Shaping a minibinder for Mini-ribonuclease 3

A tyrosine offers its aromatic ring from a helix of Mini-ribonuclease 3, a protein from an Oscillospiraceae bacterium. Our 65-residue minibinder lays its first helix across this ring, nearby acidic residues and a loop. All structures here are modelled, so every effect on binding is a prediction rather than a measurement.

Target: MTRPVAWTIPALAYLGDAVMEVFVREHLVAKGLAHSAVLNREALKYVRASAQAVAADRLLPLLSEEETAWFHRGRNSKHLNFPKNADPADYRKATGLEVLFGYLHESGQNDRARELFAAGYELQKESMKKEEQKHEKSEN

Starting binder: QSIEEIIEDMNKLIDFHRLVKKEIIENGLSKEELFSLAYKNFKGKIKVYYISKEIVIYLYSRYSQ

Structure prediction before any mutation:
Amino acid sequence: MTRPVAWTIPALAYLGDAVMEVFVREHLVAKGLAHSAVLNREALKYVRASAQAVAADRLLPLLSEEETAWFHRGRNSKHLNFPKNADPADYRKATGLEVLFGYLHESGQNDRARELFAAGYELQKESMKKEEQKHEKSEN
Amino acid sequence: QSIEEIIEDMNKLIDFHRLVKKEIIENGLSKEELFSLAYKNFKGKIKVYYISKEIVIYLYSRYSQ
């Protein structure tokens, strides 16, 4: 029996890339960023492979056994071509993260995916930091 | 020509799509460099190669600054 294309590791990574981009864009729009050049520059902080690798490392201790397995299937994907000057370990972790998010989306676990996205990128800390900066400015 | 070969080619194009996106946003590769990358990866299969060039054109227009 031939596996459908949507369930191959590359296909899940492709889907997960889009899922994560949706979450990044939701986050940036919620912060009030409207100009396309600013949005693209800010998005890079989340979608670059090194940032995804850091998020993956934060998520690993939070993952279920099943989620961990999907991450490693992506991380251990064969025949990856690495971007110029990329740390191969970072690109593999980024791929693992994308496969994980593709799996969560494909299996209908959107709330879990949003929870992990927020944890991996420490979005709670980012909000607290922004409020502290506003408070400091208003006291000056 | 087999179904397995078609799936393999599709998976390579899917991986290439993600590779090109990363090359543009992280390394700022030129369109010419990306076309060279497409050629390097797909020169042996003319139809797949032309699809890879369309991927470059799309992603470059979308993500290049």
């Amino acid at each position: 029996m031939t596996r459908p294309v949507a369930w191959t590791i590359p296909a899940l990574a492709y889907l997960g890339d889009a899922v994560m981009e949706v979450f990044v864009r939701e986050h940036l729009v919620a912060k009030g960023l409207a100009h396309s050049a600013v949005l693209n520059r800010e998005a890079l902080k989340y979608v670059r492979a090194s940032a995804q690798a850091v998020a993956a490392d934060r998520l690993l201790p939070l993952l279920s056994e099943e989620e961990t397995a999907w991450f490693h299937r992506g991380r251990n994907s064969k025949h990856l071509n690495f971007p110029k000057n990329a740390d191969p370990a970072d690109y593999r972790k980024a791929t693992g993260l994308e496969v994980l998010f593709g799996y969560l989306h494909e299996s209908g676990q959107n709330d879990r995916a949003r929870e992990l996205f927020a944890a991996g990128y420490e979005l709670q800390k980012e909000s607290m930091k922004k409020e502290e900066q506003k408070h400091e400015k208003s006291e000056n | 020509q087999s179904i397995e070969e078609i799936i393999e080619d599709m998976n390579k194009l899917i991986d290439f799509h993600r590779l090109v996106k990363k090359e543009i946003i992280e390394n700022g590769l030129s369109k010419e460099e990306l076309f060279s990358l497409a050629y390097k990866n797909f020169k042996g299969k003319i139809k797949v190669y032309y699809i890879s060039k369309e991927i470059v054109i799309y992603l470059y227009s979308r993500y290049s600054q």

Each round mutates the incumbent, the best design so far, and is compared with it. Mutations are always in the binder, and carry forward only when a variant becomes the incumbent.

Round 1. Should tyrosine in place of His17, with alanine in place of Arg18, count as a gain in binding? Prediction: no, a loss, with no reliable pose. His17 rests on target Tyr14, while Arg18 hydrogen-bonds to target Thr95 and forms a salt bridge with Glu98. Alanine can make neither bond, though the larger ring at 17 may also contribute.

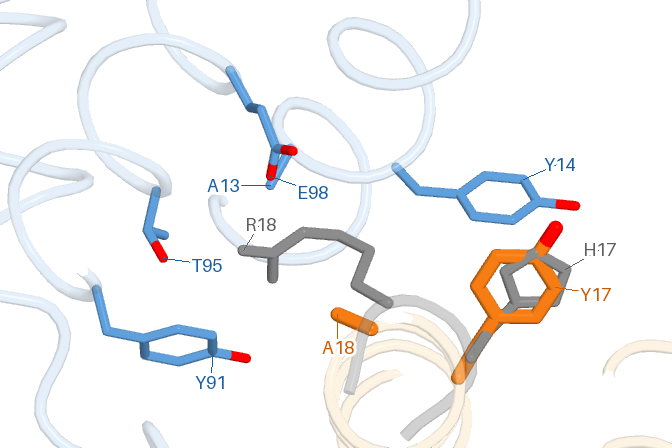
Alanine replaces Arg18 and tyrosine replaces His17 near target Tyr14, Thr95 and Glu98, with old side chains gray, new ones orange and target residues blue. Only one of the repeated predictions is pictured each time, with dashes for its possible hydrogen bonds; only those that persist from model to model count as bonds in the text.

Round 2. With histidine in place of Asp15 and proline in place of Leu29, does the binder hold on any differently? Prediction: yes, it loses hold, and its placement is uncertain. Asp15 lies against target Pro10, and Leu29 grazes target Lys84. Proline could distort the loop after the binder's first helix, but either mutation might be responsible.

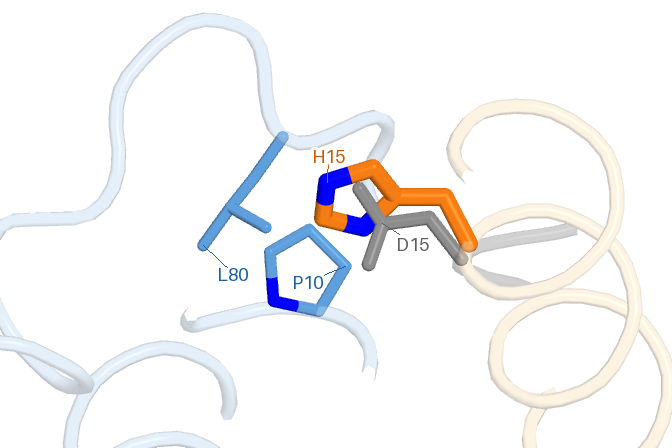
Histidine replaces Asp15 near target Pro10 and Leu80.

Round 3. Which way does binding move with leucine in place of Asn11 and lysine in place of Glu23? Prediction: no real change. Leucine still touches target Thr8 and Pro10, without the hydrogen bond to Thr8. Lysine keeps target Pro83 and trades Lys84 for Tyr91. The binder shifts, and fresh contacts, such as its Phe16 against target Leu80, may offset the losses.

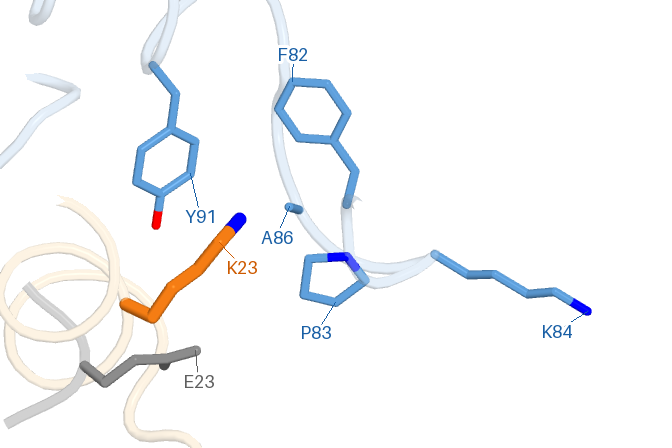
Lysine replaces Glu23 near target Pro83, Lys84 and Tyr91.

Round 4. Is glutamine in place of Ile3, with phenylalanine in place of Leu19, a gain-of-binding variant? Prediction: no, it loses binding and has no dependable pose. Leu19 fits against target Asn81 and Pro83, where a rigid ring may be too bulky. Ile3 makes no lasting target contact, but could support the binder's fold.

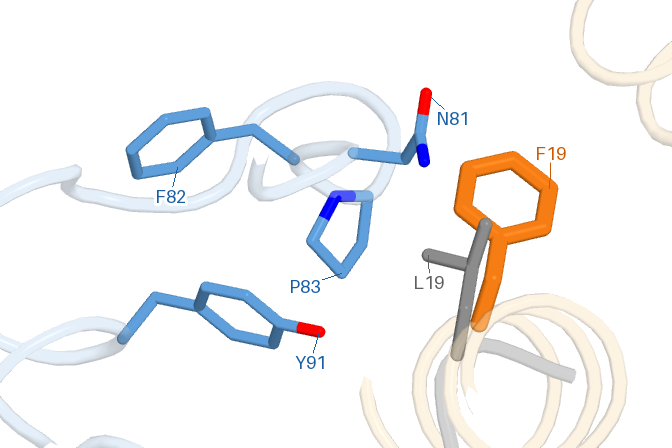
Phenylalanine replaces Leu19 near target Asn81 and Pro83.

Round 5. Does the grip change with glutamine in place of Ile25 and isoleucine in place of Glu26? Prediction: yes, it weakens, leaving the pose in doubt. Ile25 covers target Leu44 and Val47, while Glu26 lies along target Arg48 and hydrogen-bonds to the Ala49 backbone. The mutations put a polar group on a greasy patch and a greasy group at a polar one, both plausible mismatches.

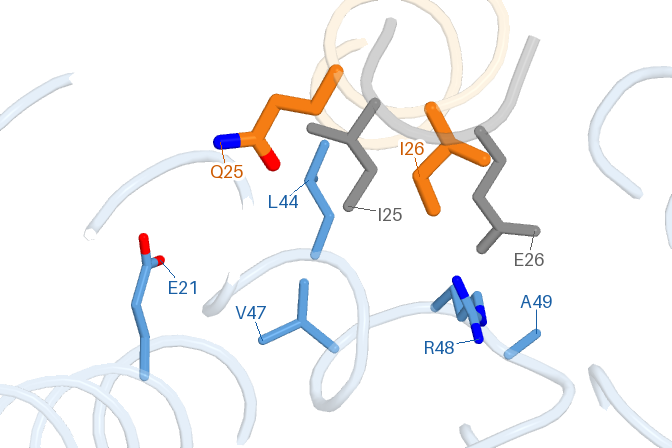
Isoleucine replaces Glu26 and glutamine replaces Ile25 near target Leu44, Val47, Arg48 and Ala49.

Round 6. Where does binding go with alanine in place of His17 and leucine in place of Lys31? Prediction: upward, making this the incumbent. Alanine still touches target Tyr14, and binder Arg18 and Lys21 now nestle against target Thr95 and Asp17, respectively. A smaller side chain may let the helix settle. Position 31, on the second helix, stays clear of the target but could act through the fold.

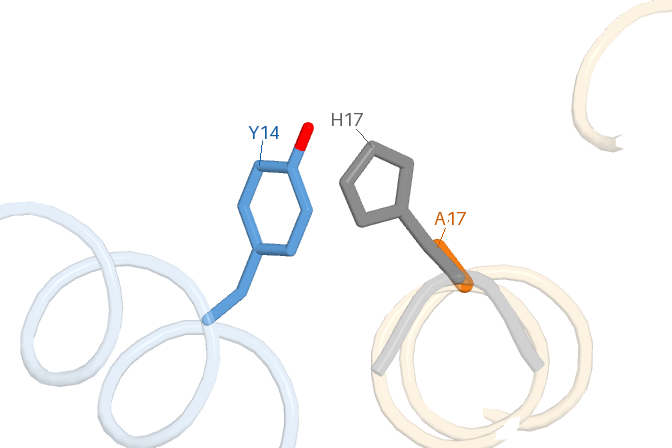
Alanine replaces His17 beside target Tyr14.

Round 7. Should methionine in place of Glu8, with arginine in place of Lys21, count as a gain? Prediction: no, a large loss, without a trustworthy pose. Glu8 has no steady target partner, whereas Lys21 forms salt bridges with target Asp17 and Glu21. Arginine keeps the charge, so if it is the cause, its broader tip may fit poorly.

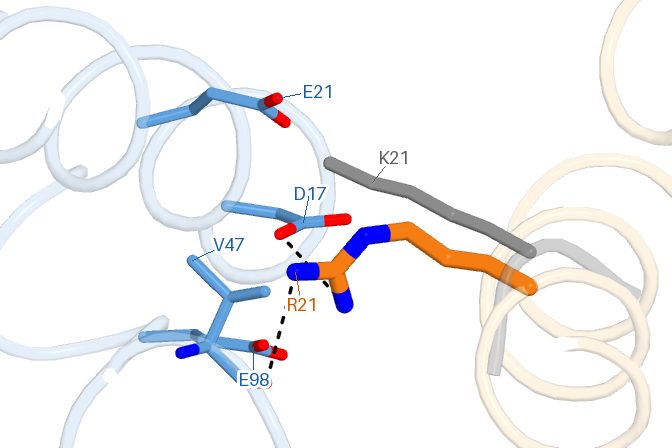
Arginine replaces Lys21 near target Asp17 and Glu21.

Round 8. With phenylalanine in place of Ile14 and aspartate in place of Asn27, does the hold differ? Prediction: yes, it is far stronger, and this becomes the incumbent. Phenylalanine meets the same target residues, Pro10, Ala11 and Tyr14, perhaps covering them more fully. Aspartate keeps the hydrogen bond to the target's Lys84 backbone and adds bonds to Asn85, including its backbone. A carboxylate suits backbone NH groups, but the credit cannot be divided.

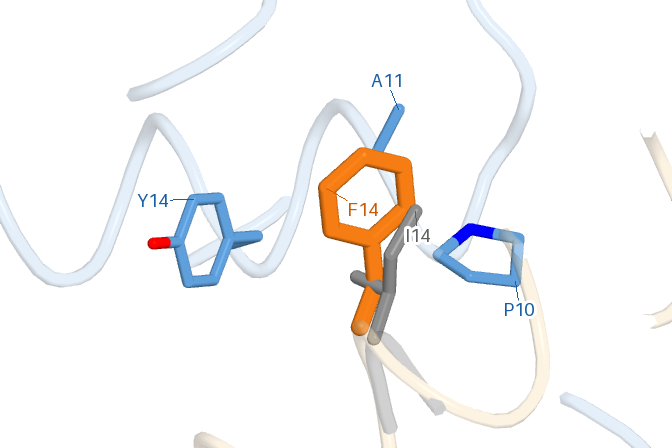
Phenylalanine replaces Ile14 against target Pro10, Ala11 and Tyr14.

Round 9. Which direction does binding take with methionine in place of Glu23 and glycine in place of Asp27? Prediction: sharply downward. Methionine touches target Pro83 and Ala86 but gives up the Lys84 backbone bond, and glycine lets go of Lys84 and Asn85. The binder shifts, pulling its Leu19 off the target loop. Those hydrogen bonds probably help anchor this end of the helix.

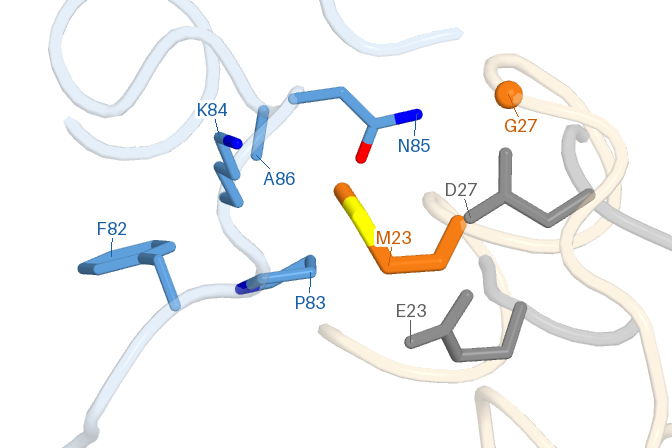
Methionine replaces Glu23 and glycine replaces Asp27 along the target loop from Phe82 to Ala86.

Round 10. Does asparagine in place of Leu19, with tryptophan in place of Glu33, make a gain-of-binding variant? Prediction: no, binding falls. Leucine lies against target Asn81, Phe82 and Pro83; asparagine keeps only Asn81, bonding to its backbone. Tryptophan, at a position previously out of contact, merely brushes target Lys84. New hydrogen bonds, including those from binder Asp15, apparently do not repay the lost nonpolar contact.

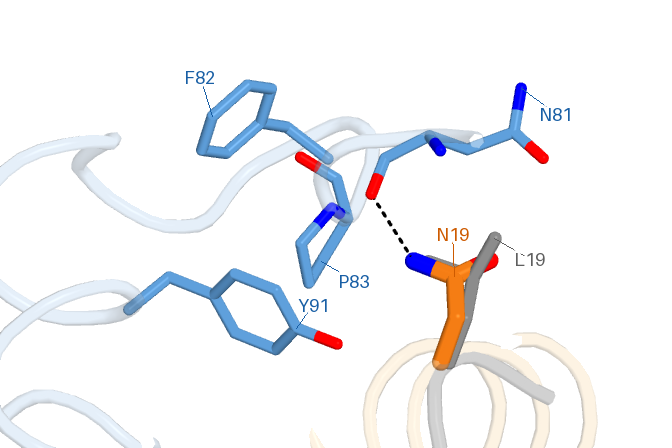
Asparagine replaces Leu19 near target Asn81, Phe82 and Pro83.

Round 11. Does the binder hold differently with isoleucine in place of Phe14 and aspartate in place of Glu26? Prediction: yes, far more weakly, with no settled pose. Earlier designs dock with isoleucine against target Pro10, Ala11 and Tyr14, so that reversal seems an incomplete explanation. Aspartate keeps glutamate's charge but may be too short to reach the target's Ala49 backbone.

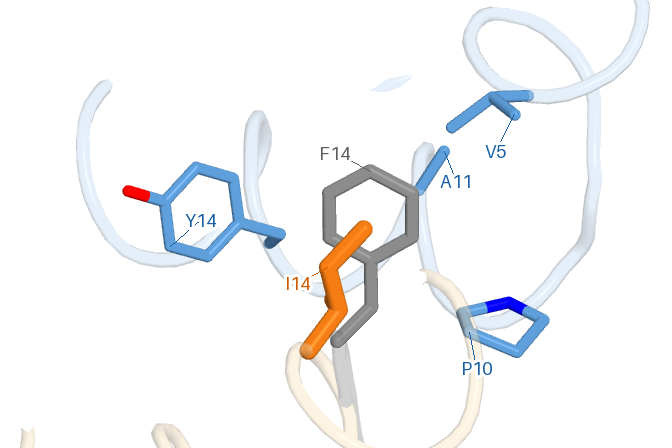
Isoleucine replaces Phe14 near target Pro10, Ala11 and Tyr14.

Round 12. Which way does binding move with tyrosine in place of Phe14 and arginine in place of Glu26? Prediction: steeply down. Tyrosine preserves the ring's contacts. Arginine leaves target Arg48 and Ala49, only skimming Asn85 and Ala86, and binder Asp27 loses its bond to the target's Lys84 backbone. Repulsion from target Arg48 is a likely cause.

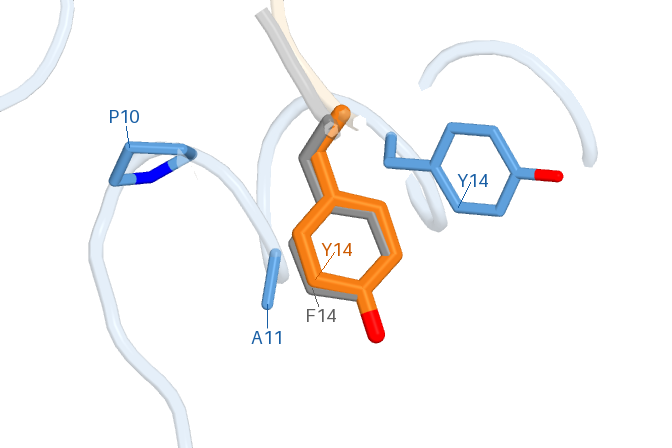
Tyrosine replaces Phe14 against target Pro10, Ala11 and Tyr14.

Round 13. Should arginine in place of Lys22, with methionine in place of Tyr63, be considered a gain? Prediction: no, a large loss. Arginine retains lysine's bonds to the target's Val47 backbone, Gln52 and Glu98, but trades Pro83 for Tyr91, and binder Leu19 slips off target Asn81 and Pro83. On the third helix, methionine drops Tyr63's hydrogen bond to target Glu21. Crowding, the missing bond or both could be responsible.

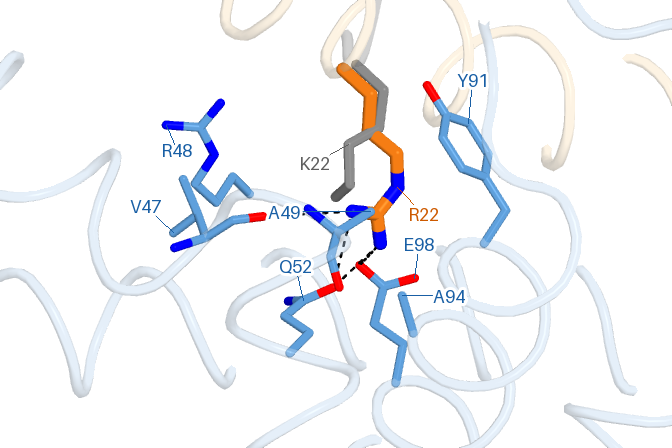
Arginine replaces Lys22 near target Val47, Gln52, Tyr91 and Glu98.

Round 14. Is the grip any different with histidine in place of Phe14 and phenylalanine in place of Arg18? Prediction: yes, much weaker, and no clear pose emerges. Histidine brings a more polar ring to the patch around target Pro10. Phenylalanine cannot reproduce arginine's bonds to target Thr95 and Glu98. Both changes could hurt.

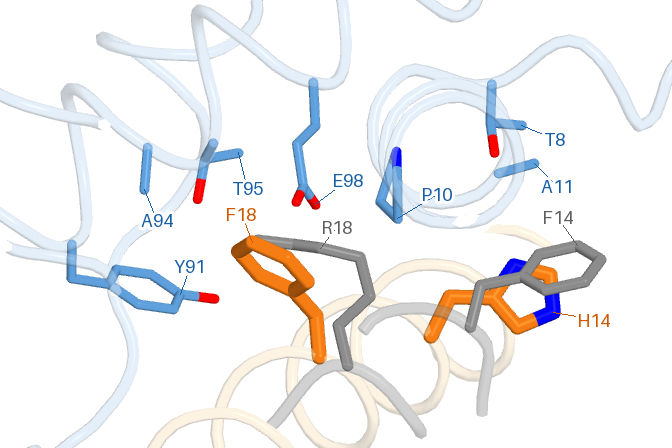
Phenylalanine replaces Arg18 and histidine replaces Phe14 near target Pro10, Ala11, Thr95 and Glu98.

Round 15. Where does binding head with glutamine in place of Glu23 and phenylalanine in place of Leu29? Prediction: downward. Glutamine keeps the target's Lys84 backbone bond but no longer lies against that residue, which phenylalanine now meets more fully than leucine does. Binder Asp27 loses its bond to the target's Asn85 backbone, hinting at a disturbed fit along the loop.

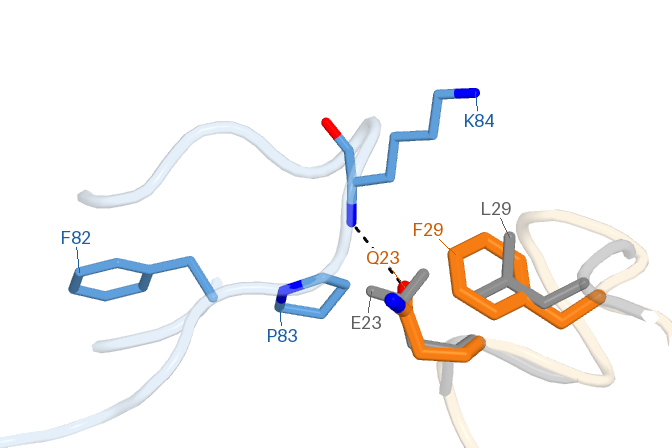
Glutamine replaces Glu23 and phenylalanine replaces Leu29 near target Pro83 and Lys84.

Round 16. Is glutamate in place of Arg18, with leucine in place of Glu26, a gain-of-binding variant? Prediction: no, binding drops heavily and the pose is unresolved. Glutamate puts a negative charge where arginine pairs with target Glu98, inviting repulsion. Leucine's side chain cannot hydrogen-bond to the target's Ala49 backbone.

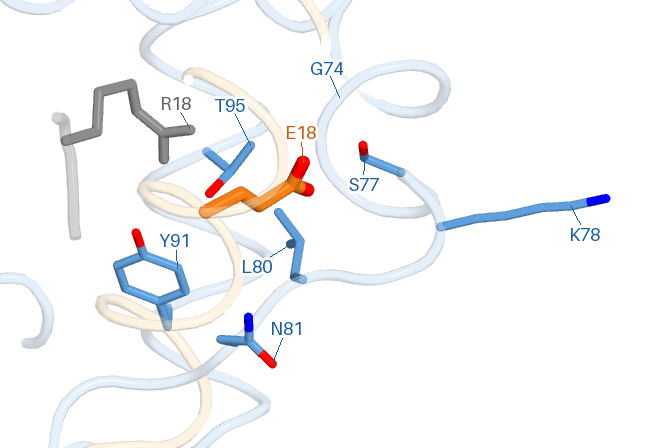
Glutamate replaces Arg18 near target Tyr91 and Thr95, with the variant laid onto the incumbent's pose.

Round 17. With tyrosine in place of Phe14 and aspartate in place of Glu33, does the hold change? Prediction: not really, so the incumbent stays. Tyrosine keeps target Pro10, Ala11 and Tyr14, and position 33 remains out of contact. The added hydroxyl seems tolerated, which points to arginine at 26 as the problem in round 12.

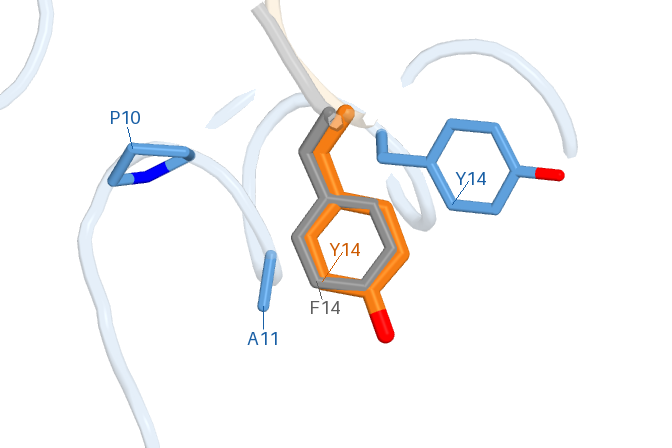
Tyrosine replaces Phe14 beside target Pro10, Ala11 and Tyr14.

Round 18. Which way does binding go with aspartate in place of Glu26 and proline in place of Asp27? Prediction: far downward, with no convincing pose. Aspartate again shortens the reach toward target Ala49. Proline lacks the carboxylate that engages target Lys84 and Asn85, and may bend the end of the binder's helix.

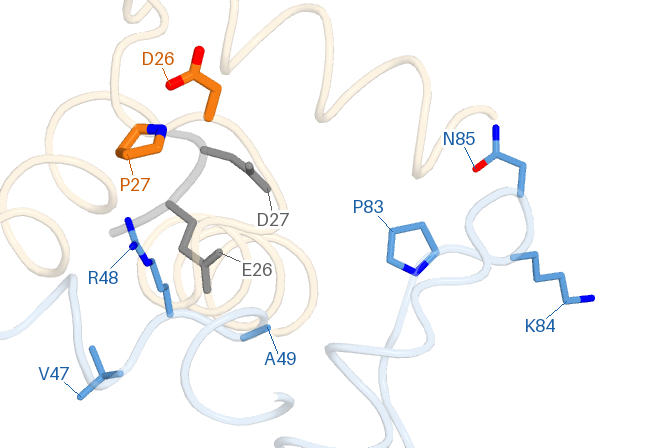
Proline replaces Asp27 and aspartate replaces Glu26 near target Arg48, Ala49, Lys84 and Asn85.

Round 19. Should asparagine in place of both Arg18 and Lys21 count as a gain? Prediction: no, a large loss, with the placement uncertain. Short, neutral side chains cannot form the salt bridges to target Glu98, Asp17 and Glu21, probably leaving this acidic stretch poorly matched.

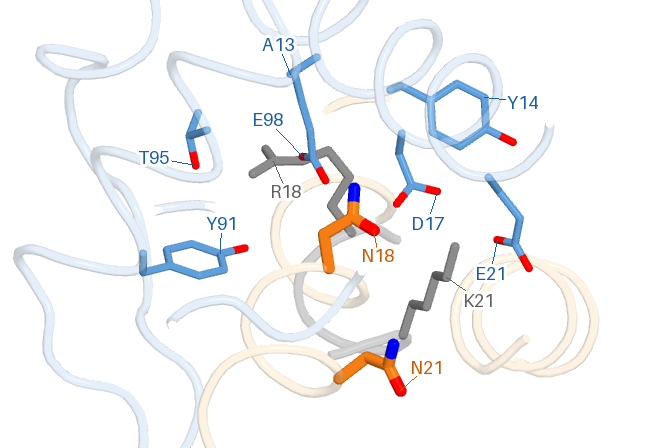
Asparagines replace Arg18 and Lys21 near target Asp17, Glu21 and Glu98, with the variant laid onto the incumbent's pose.

The best design is the one from round 8, carrying Phe14, Ala17, Asp27 and Leu31. It has a confidently modelled interface and is predicted to bind far better than the start.

Final binder: QSIEEIIEDMNKLFDFARLVKKEIIEDGLSLEELFSLAYKNFKGKIKVYYISKEIVIYLYSRYSQ

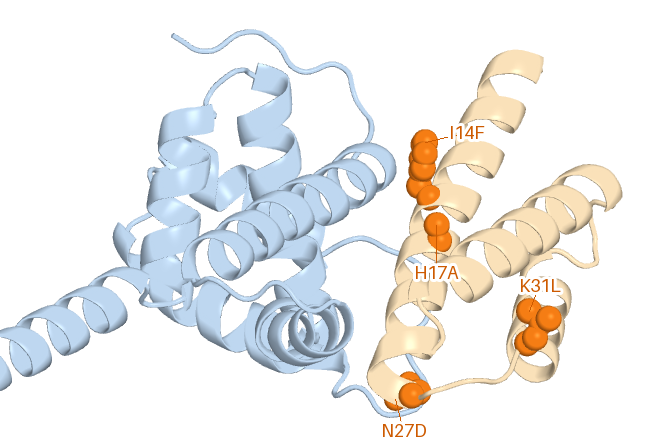
The final complex shows the target in pale blue and the binder in pale orange, with side chains that differ from the start as orange spheres.

What does this target want? Mutations come in pairs, so individual preferences are inferences. The predictions favor a positive center on the binder's first helix: Arg18 and Lys22 toward target Glu98, and Lys21 toward target Asp17 and Glu21. Around it, they favor phenylalanine or tyrosine at binder position 14, a small residue at 17, leucine at 19 against the target loop, and nonpolar Ile25 against target Leu44.

At the helix's end, they favor acidic side chains that reach the target's backbone: Glu26 for Ala49, Asp27 for Lys84 and Asn85, and, less strictly, Glu23 for Lys84. They argue against neutralizing or reversing the charges at 18 and 26, or putting glycine or proline at 27. Even charge-preserving swaps at 21, 22 and 26 appear only in much weaker predicted binders, so length and shape seem to matter alongside charge.